A methionine on an exposed strand, with isoleucines nearby and acidic loops around it, marks the binding site on this 2Fe-2S iron-sulfur cluster-binding protein from Novosphingobium. Its partner is a helical minibinder of 79 residues. The structures and binding effects described here all come from computation, not measurement.

Target sequence: MPNFKVSTISTQDVTMAAAEGQSLMEALRDSGFEDIQAFCSGSCSCATCHVIIDADWFAKLPPVSEEESDLLDSIEGRLATSRLACQIPISGALEGMAIMVPPAA

Starting binder: NPERYEFSEEEEREVREVEEELERRLREAEERREERRARALRQALYAFRWMIRRQRSSPSSPKVRQIIREARRFLRAQQ

The two are predicted to dock like this:
């Protein structure tokens, strides 16, 4: 069960343990990170699960798909390491990944 | 903190300049009640601070410069 370091506007490096077989969005929501909105139910059809990935970790992730990139472009605040949490499956390879959950809309 | 010398003086100055510009534009957007713009600037400001803080514990000049470059690109797009 990999552990993640989750930061928000009010918290720093909170440890979140998450089981494989789910997406990062599901793990964040179930762990009580209120700024994650999951109206899309894990489909890549809207940008409500926006997260910022640490740059070292972002470089290790598979490239962003064209579909995800198009949705991210609809976010007025898209940054260079923006991802949609619903598109990141939890795996042991992600142990220690640092992410920031930006403030909700 | 003496360990901050791992960033160069130029990098420290540029980090401050970017942070101050993000803060200034956020205040302007809030005063004008431009909600979408304020949200974008707030997200950018907090993400910038977070990324820089992470670099202070294991500094890398190319990575610090990339963070600064991307923040400046964001600021240009917000004009």
């Amino acid at each position: 069960m990999p552990n993640f370091k989750v930061s928000t506007i009010s918290t720093q490096d909170v440890t979140m343990a998450a089981a494989e077989g789910q997406s990062l969005m599901e793990a964040l929501r179930d762990s009580g990170f209120e700024d994650i909105q999951a109206f899309c139910s894990g489909s890549c059809s809207c940008a409500t699960c926006h997260v910022i990935i640490d740059a070292d970790w972002f470089a290790k992730l598979p490239p962003v798909s064209e579909e995800e990139s198009d949705l991210l472009d609809s976010i007025e605040g898209r940054l260079a390491t923006s991802r949609l949490a619903c598109q990141i499956p939890i795996s042991g390879a992600l142990e220690g990944m640092a992410i920031m959950v930006p403030p909700a809309a | 903190n003496p360990e901050r010398y791992e960033f160069s003086e130029e990098e420290e100055r540029e980090v401050r300049e970017v942070e101050e510009e993000l803060e200034r534009r956020l205040r302007e957007a809030e005063e004008r009640r431009e909600e979408r713009r304020a949200r974008a600037l707030r997200q950018a400001l907090y993400a910038f601070r977070w990324m820089i803080r992470r670099q202070r514990s294991s500094p890398s000049s190319p990575k610090v410069r990339q963070i600064i470059r991307e923040a400046r690109r964001f600021l240009r797009a917000q004009q």

Every change is made in the binder, and each mutant is compared with the parent sequence, the best design up to that point.

## Phe39 and Gln50

Arginine 39 to phenylalanine accompanies tryptophan 50 to glutamine, both in the second helix. Arg39 rests on the target's Ala105, while Trp50 hydrogen-bonds to the target's Ser7 and covers Ile52, Ile53, Asp54, Ala98, Ile99 and Met100. The mutant should bind far less avidly than the parent sequence. No reliable pose emerges; glutamine is probably a poor cover for this largely nonpolar patch.

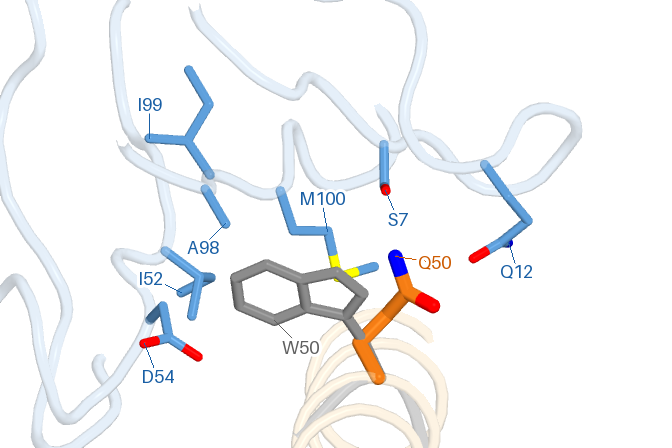
Tryptophan 50 to glutamine, overlaid on the parent pose near Ser7, Ile52 and Met100, with the old side chain gray, the new orange and target residues blue. Each close-up shows one of several predicted models, with close polar atoms joined by dashes; only those that persist from model to model count as bonds in the text.

## Leu40 and Arg50

Alanine 40, which contacts the target's Glu76, goes to leucine, and tryptophan 50 to arginine. Incorporating both is predicted to reduce affinity sharply. The binder's placement is uncertain, and burying a charge where the ring lay may be costly.

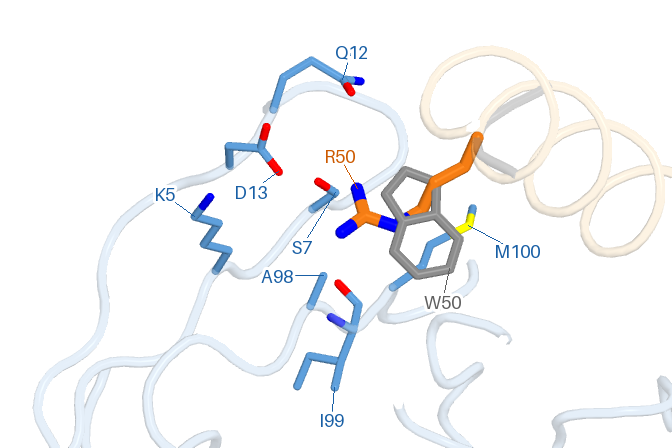
Tryptophan 50 to arginine, overlaid on the parent pose near target Ser7, Asp13 and Met100.

## Ser40 and Leu50

The same positions change again: alanine 40 to serine and tryptophan 50 to leucine. The result is a large predicted affinity loss, with no dependable pose. Leucine is hydrophobic but may lack the breadth of an aromatic face, although serine could also contribute.

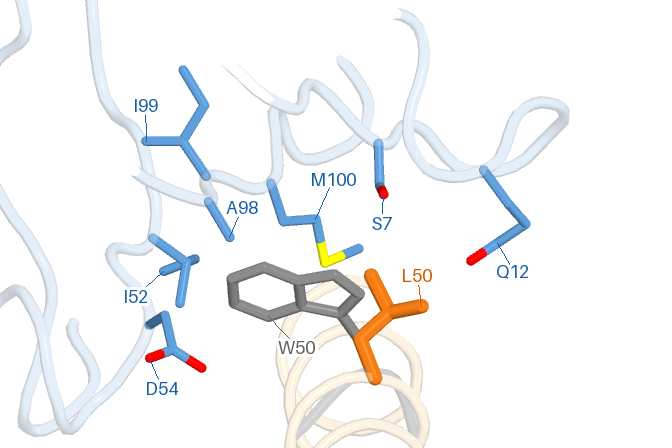
Tryptophan 50 to leucine, overlaid on the parent pose near target Ile52, Ala98 and Met100.

## Lys39, Lys44 and Tyr50

Arginine 39 to lysine and tryptophan 50 to tyrosine join alanine 44 to lysine, at a position grazing the target's Leu79. Modelled binding goes down steeply. With no trustworthy structure, the tyrosine hydroxyl and the long, charged Lys44 are both suspects.

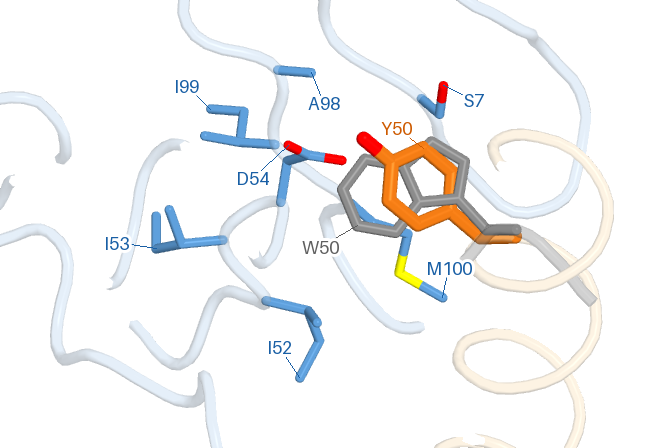
Tryptophan 50 to tyrosine, with target Ser7, Ile52 and Met100.

## Tyr47, Gln54 and Met78

This mutant combines alanine 47 to tyrosine, arginine 54 to glutamine and, in the third helix, glutamine 78 to methionine. The original residues respectively lie against the target's Ile52, form a salt bridge with Asp54 and brush Glu76. It should bind much less avidly than the parent sequence. Its pose is unresolved; crowding at 47 and lost charge at 54 are both plausible causes.

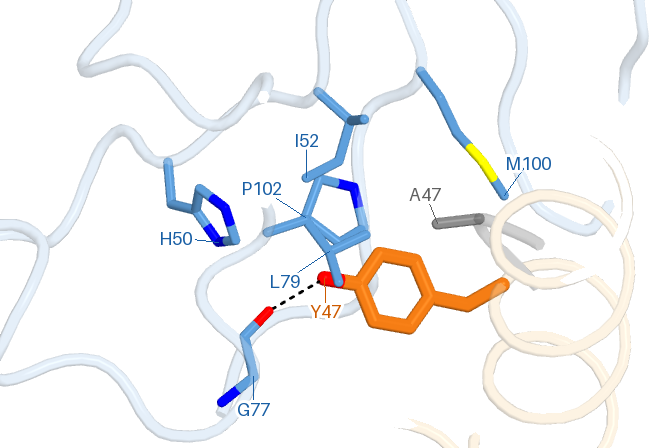
Alanine 47 to tyrosine, with target Ile52, Leu79 and Met100.

## Phe50 and Ala63

Tryptophan 50 to phenylalanine comes with lysine 63 to alanine, in a loop where the lysine pairs with the target's Asp56. Incorporating them is expected to leave affinity about the same, and the parent sequence stays.

Phe50 covers much of the same patch without the hydrogen bond. The binder's salt bridges from 54 and 63 disappear, but its Arg53 engages the target's Ser7 and Asp13, and its Gln55 reaches Asp56, perhaps compensating.

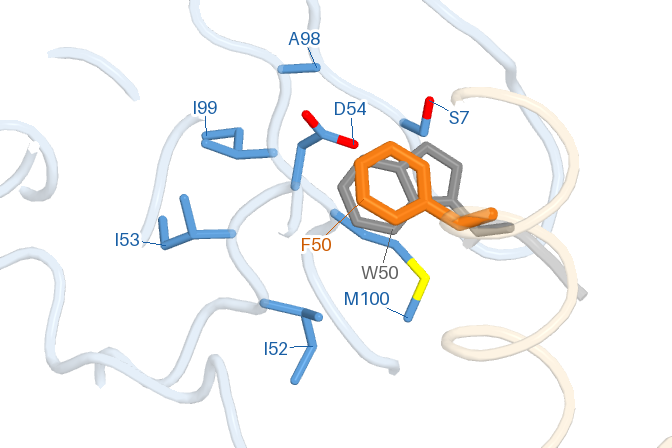
Tryptophan 50 to phenylalanine, with target Ser7, Ala98 and Met100.

## Ile44 and Phe50

Tryptophan 50 to phenylalanine now accompanies alanine 44 to isoleucine, beside the target's Leu79. The pair gives a predicted affinity loss and no settled pose. Since the preceding mutant accommodates phenylalanine, the branched Ile44 is the likelier obstacle.

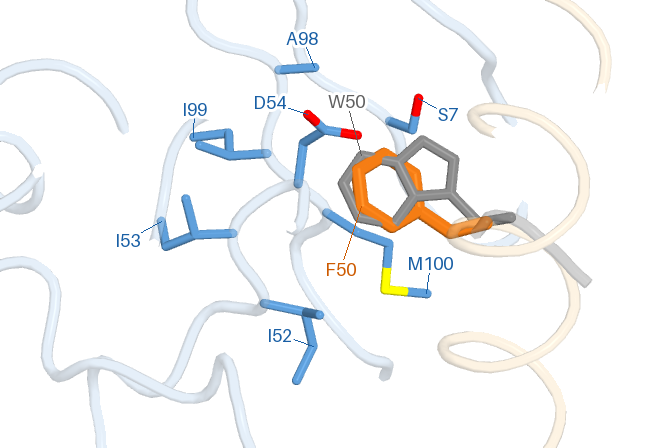
Tryptophan 50 to phenylalanine, with target Ile52, Ile99 and Met100.

## Ile44, Lys47 and Arg63

Alanine 44 to isoleucine, alanine 47 to lysine and lysine 63 to arginine alter the residues facing the target's Leu79, Ile52 and Asp56. Computed binding falls markedly. No convincing complex forms, possibly because larger side chains at 44 and 47 hold the helix off the surface.

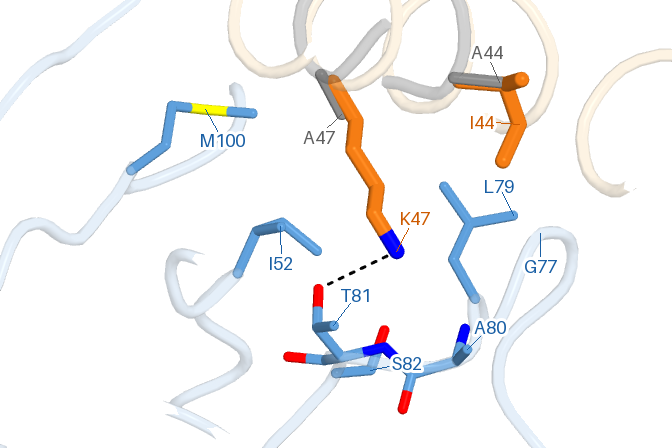
Alanine 47 to lysine and alanine 44 to isoleucine, with target Ile52, Leu79 and Met100.

## Asn36, Phe37 and Trp43

Arginine 36 to asparagine and arginine 37 to phenylalanine replace residues that skim the target's Glu76. Glutamine 43 to tryptophan replaces one that contacts the target's Pro102 and hydrogen-bonds to the Pro103 backbone. The mutant should bind less avidly than the parent sequence. Its pose is doubtful; tryptophan may be too large, and losing two positive charges near a glutamate may also hurt.

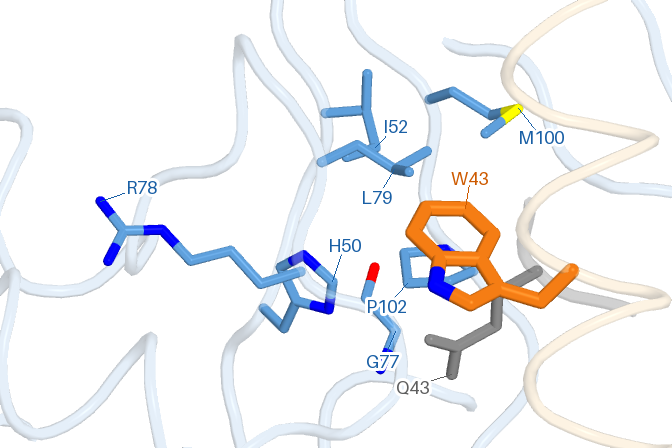
Glutamine 43 to tryptophan, with target His50, Leu79 and Pro102.

## Gly47 and Asp70

Alanine 47 to glycine and glutamate 70 to aspartate shorten residues lying against the target's Ile52 and Ala80. Incorporating both is predicted to boost affinity, and this becomes the parent sequence.

Gly47 makes only glancing contact, while Asp70 stays on Ala80. The binder's Gln43 gains a hydrogen bond to the target's His50 and its Met51 reaches Ile52. Its Tyr46 shifts from the target's Met100 to Pro103, and its Phe74 leaves Leu79. The helix may be settling differently, though neither change is tested alone.

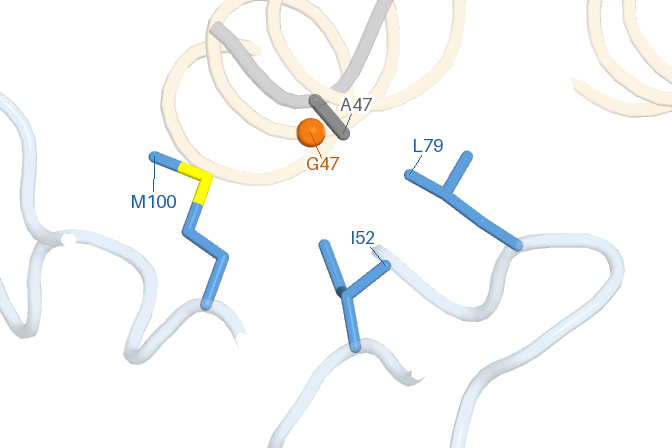
Alanine 47 to glycine, with target Ile52, Leu79 and Met100.

## Lys37 and Lys61

Arginine 37 to lysine and serine 61 to lysine affect residues with no persistent target contact. The outcome is a predicted affinity loss. Lys37 just reaches the target's Glu76 and Lys61 stays clear, so the contacts offer no explanation.

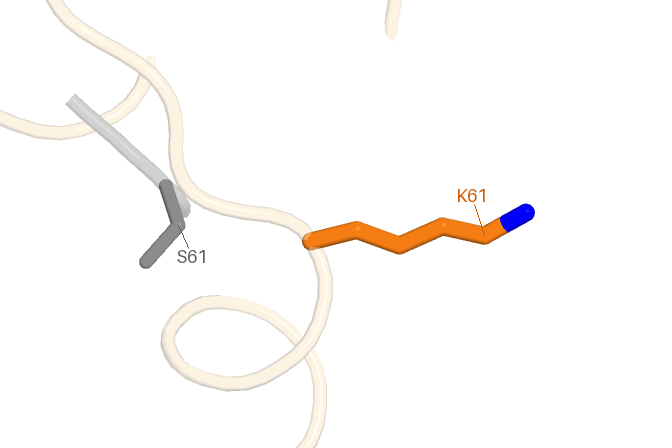
Serine 61 to lysine, with the old binder overlaid on the new pose and no target residue close enough to draw.

## Thr36 and Tyr60

Arginine 36, now salt-bridged to the target's Glu76, goes to threonine, and serine 60, a loop residue without a steady partner, to tyrosine. Modelled binding goes down.

Thr36 touches Glu76 but cannot pair with its charge, and Tyr60 merely brushes the target's Asp56. The binder also loses its hydrogen bond to His50 and its Tyr46 contact with Pro103. The missing salt bridge is a plausible cause.

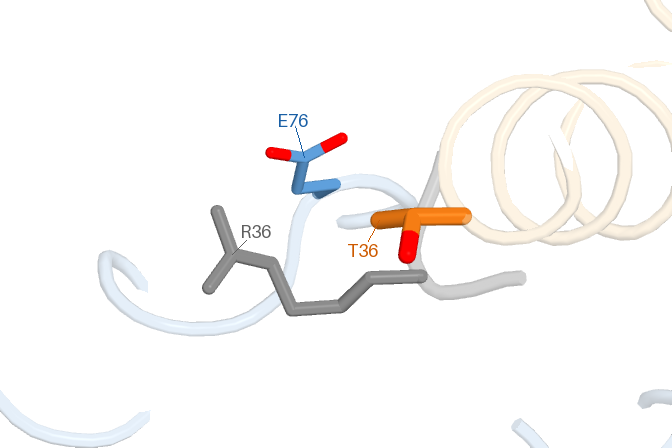
Arginine 36 to threonine, with target Glu76.

## Lys42 and Pro54

Arginine 42 to lysine changes a residue that lies on the target's Pro103 and hydrogen-bonds to the Ala105 backbone. Arginine 54 to proline changes one paired with the target's Asp13 and Asp54. The mutant should bind far less avidly than the parent sequence. No credible pose results; proline removes the charge and probably distorts the helix.

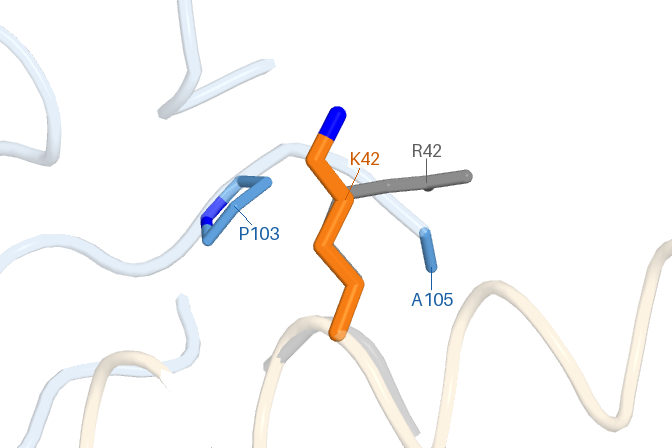
Arginine 42 to lysine, with target Pro103 and Ala105.

## Ile43

Glutamine 43 to isoleucine is a single change, at a residue that contacts the target's Pro102 and hydrogen-bonds to His50 and the Pro103 backbone. Incorporating it is predicted to boost affinity greatly, and it is carried forward.

Ile43 nestles among the target's His50, Gly77, Leu79 and Pro102. The binder's Tyr46 returns from Pro103 to Met100 and its Phe74 regains Leu79, although its Met51 leaves Ile52. This hollow apparently rewards compact nonpolar packing over hydrogen bonds, which would cost a polar group its surrounding water.

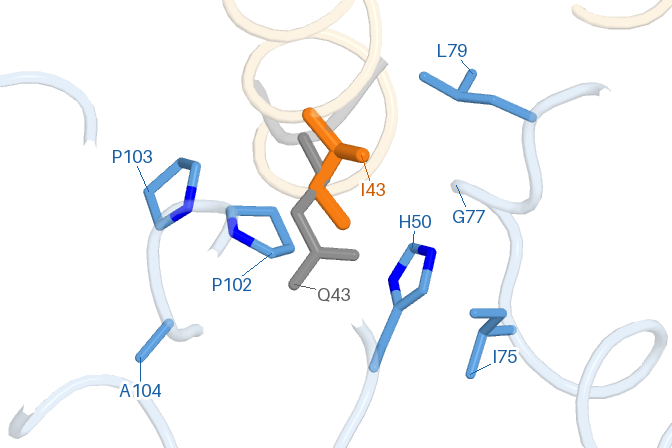
Glutamine 43 to isoleucine, with target His50, Gly77, Leu79 and Pro102.

## Gln39 and Glu57

Arginine 39, resting on the target's Ala105, goes to glutamine, and serine 57, which has no lasting contact, to glutamate. The pair yields a predicted affinity gain and becomes the parent sequence.

Gln39 keeps Ala105 and hydrogen-bonds to the target's Pro103 backbone, the partner given up at position 43. The binder's Lys63 settles against Ala55 and Asp56, while its Arg42 and Arg53 lose some packing. Glu57 sits near the target's like-charged Asp13, so glutamine seems the likelier contributor.

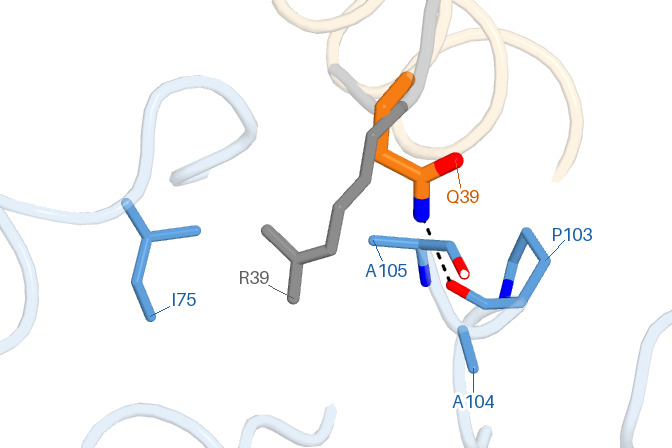
Arginine 39 to glutamine, with target Pro103 and Ala105.

## Arg61 and Leu70

Serine 61, now hydrogen-bonded to the target's Asp56, goes to arginine, and aspartate 70, against the target's Ala80, to leucine. Computed binding drops steeply.

Leu70 keeps its contact, but Arg61 finds no stable partner and the binder's Lys63 slips off the target's Ala55. The loop may need serine's short hydrogen bond, though leucine's share is unknown.

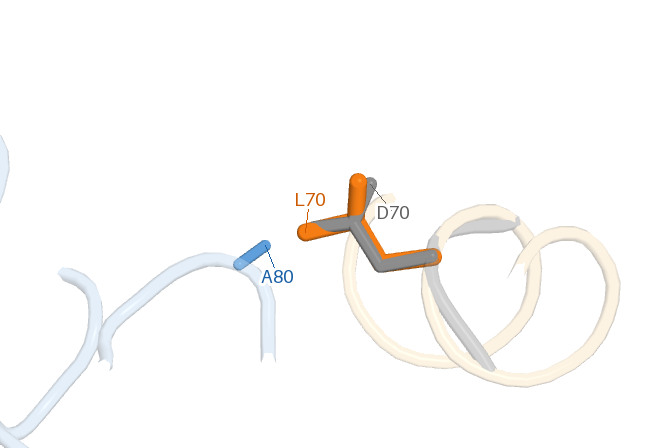
Aspartate 70 to leucine, with target Ala80.

## Ser53

Arginine 53 to serine is made alone, at a residue hydrogen-bonded to the target's Gln12. The mutant should bind about as well as the parent sequence, which is retained. Serine scarcely reaches Gln12, suggesting that this bond is worth little, perhaps because water can replace it.

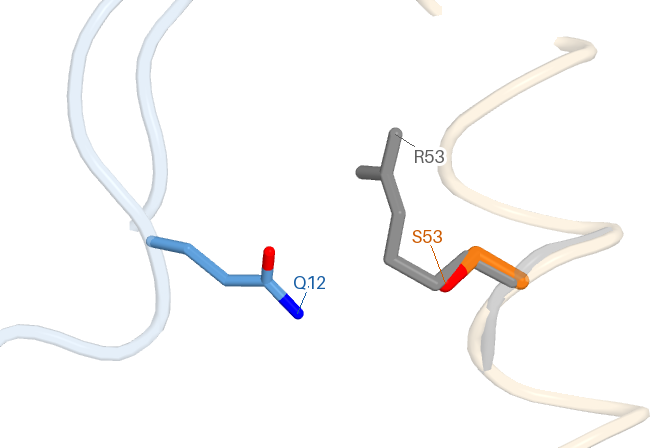
Arginine 53 to serine, with target Gln12.

## Phe50, Lys54 and His78

Tryptophan 50 to phenylalanine joins arginine 54 to lysine and glutamine 78 to histidine. The original residues respectively cover the patch around the target's Met100, pair with Asp13 and Asp54, and graze Glu76. Incorporating all three is predicted to boost affinity, and they are kept.

Phe50 holds most of the patch, Lys54 retains only the Asp13 salt bridge, and His78 hydrogen-bonds to the target's Glu76 backbone. The binder's Met51 reaches Thr81, and its Arg53 moves its hydrogen bond from Gln12 to Ser7, replacing the one tryptophan supplied. The gain may be shared among these adjustments.

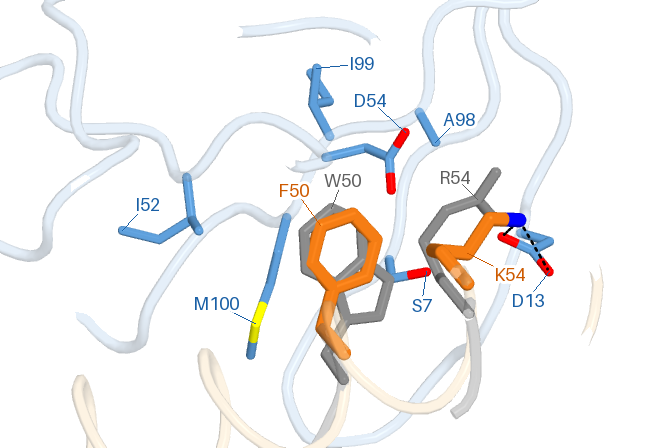
Tryptophan 50 to phenylalanine and arginine 54 to lysine, with target Ser7, Asp13, Asp54 and Met100.

## What the target asks of a binder

That last mutant is the best overall, with a confidently modelled interface and far stronger predicted binding than the starting design.

Final binder: NPERYEFSEEEEREVREVEEELERRLREAEERREERRAQALRIALYGFRFMIRKQRESPSSPKVRQIIRDARRFLRAHQ

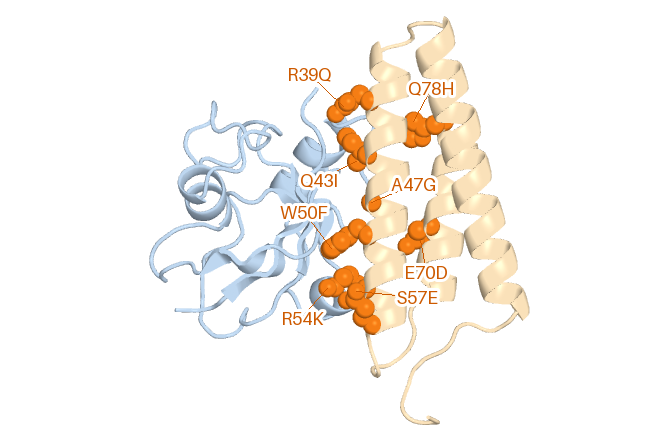
The final complex, target pale blue and binder pale orange, with side chains that differ from the start as orange spheres.

The predictions favor a nonpolar core on the binder's second helix: isoleucine at 43 against the target's Leu79 and Pro102, Tyr46 on Ile9 and Met100, and phenylalanine or tryptophan at 50. Small residues suit the intervening positions, alanine at 44 and glycine at 47.

Around this core they favor positive charge at binder positions 36 and 54, facing the target's Glu76 and Asp13, and serine at 61 near Asp56. Gln39 and His78 offer hydrogen bonds to exposed target backbone, while position 53 tolerates a much smaller residue.

They disfavor bulk at 44 and 47, tryptophan at 43, proline at 54, and glutamine, arginine, leucine or tyrosine at 50. These warnings all come from combined changes, so they are less certain than the isolated predicted benefit of Ile43.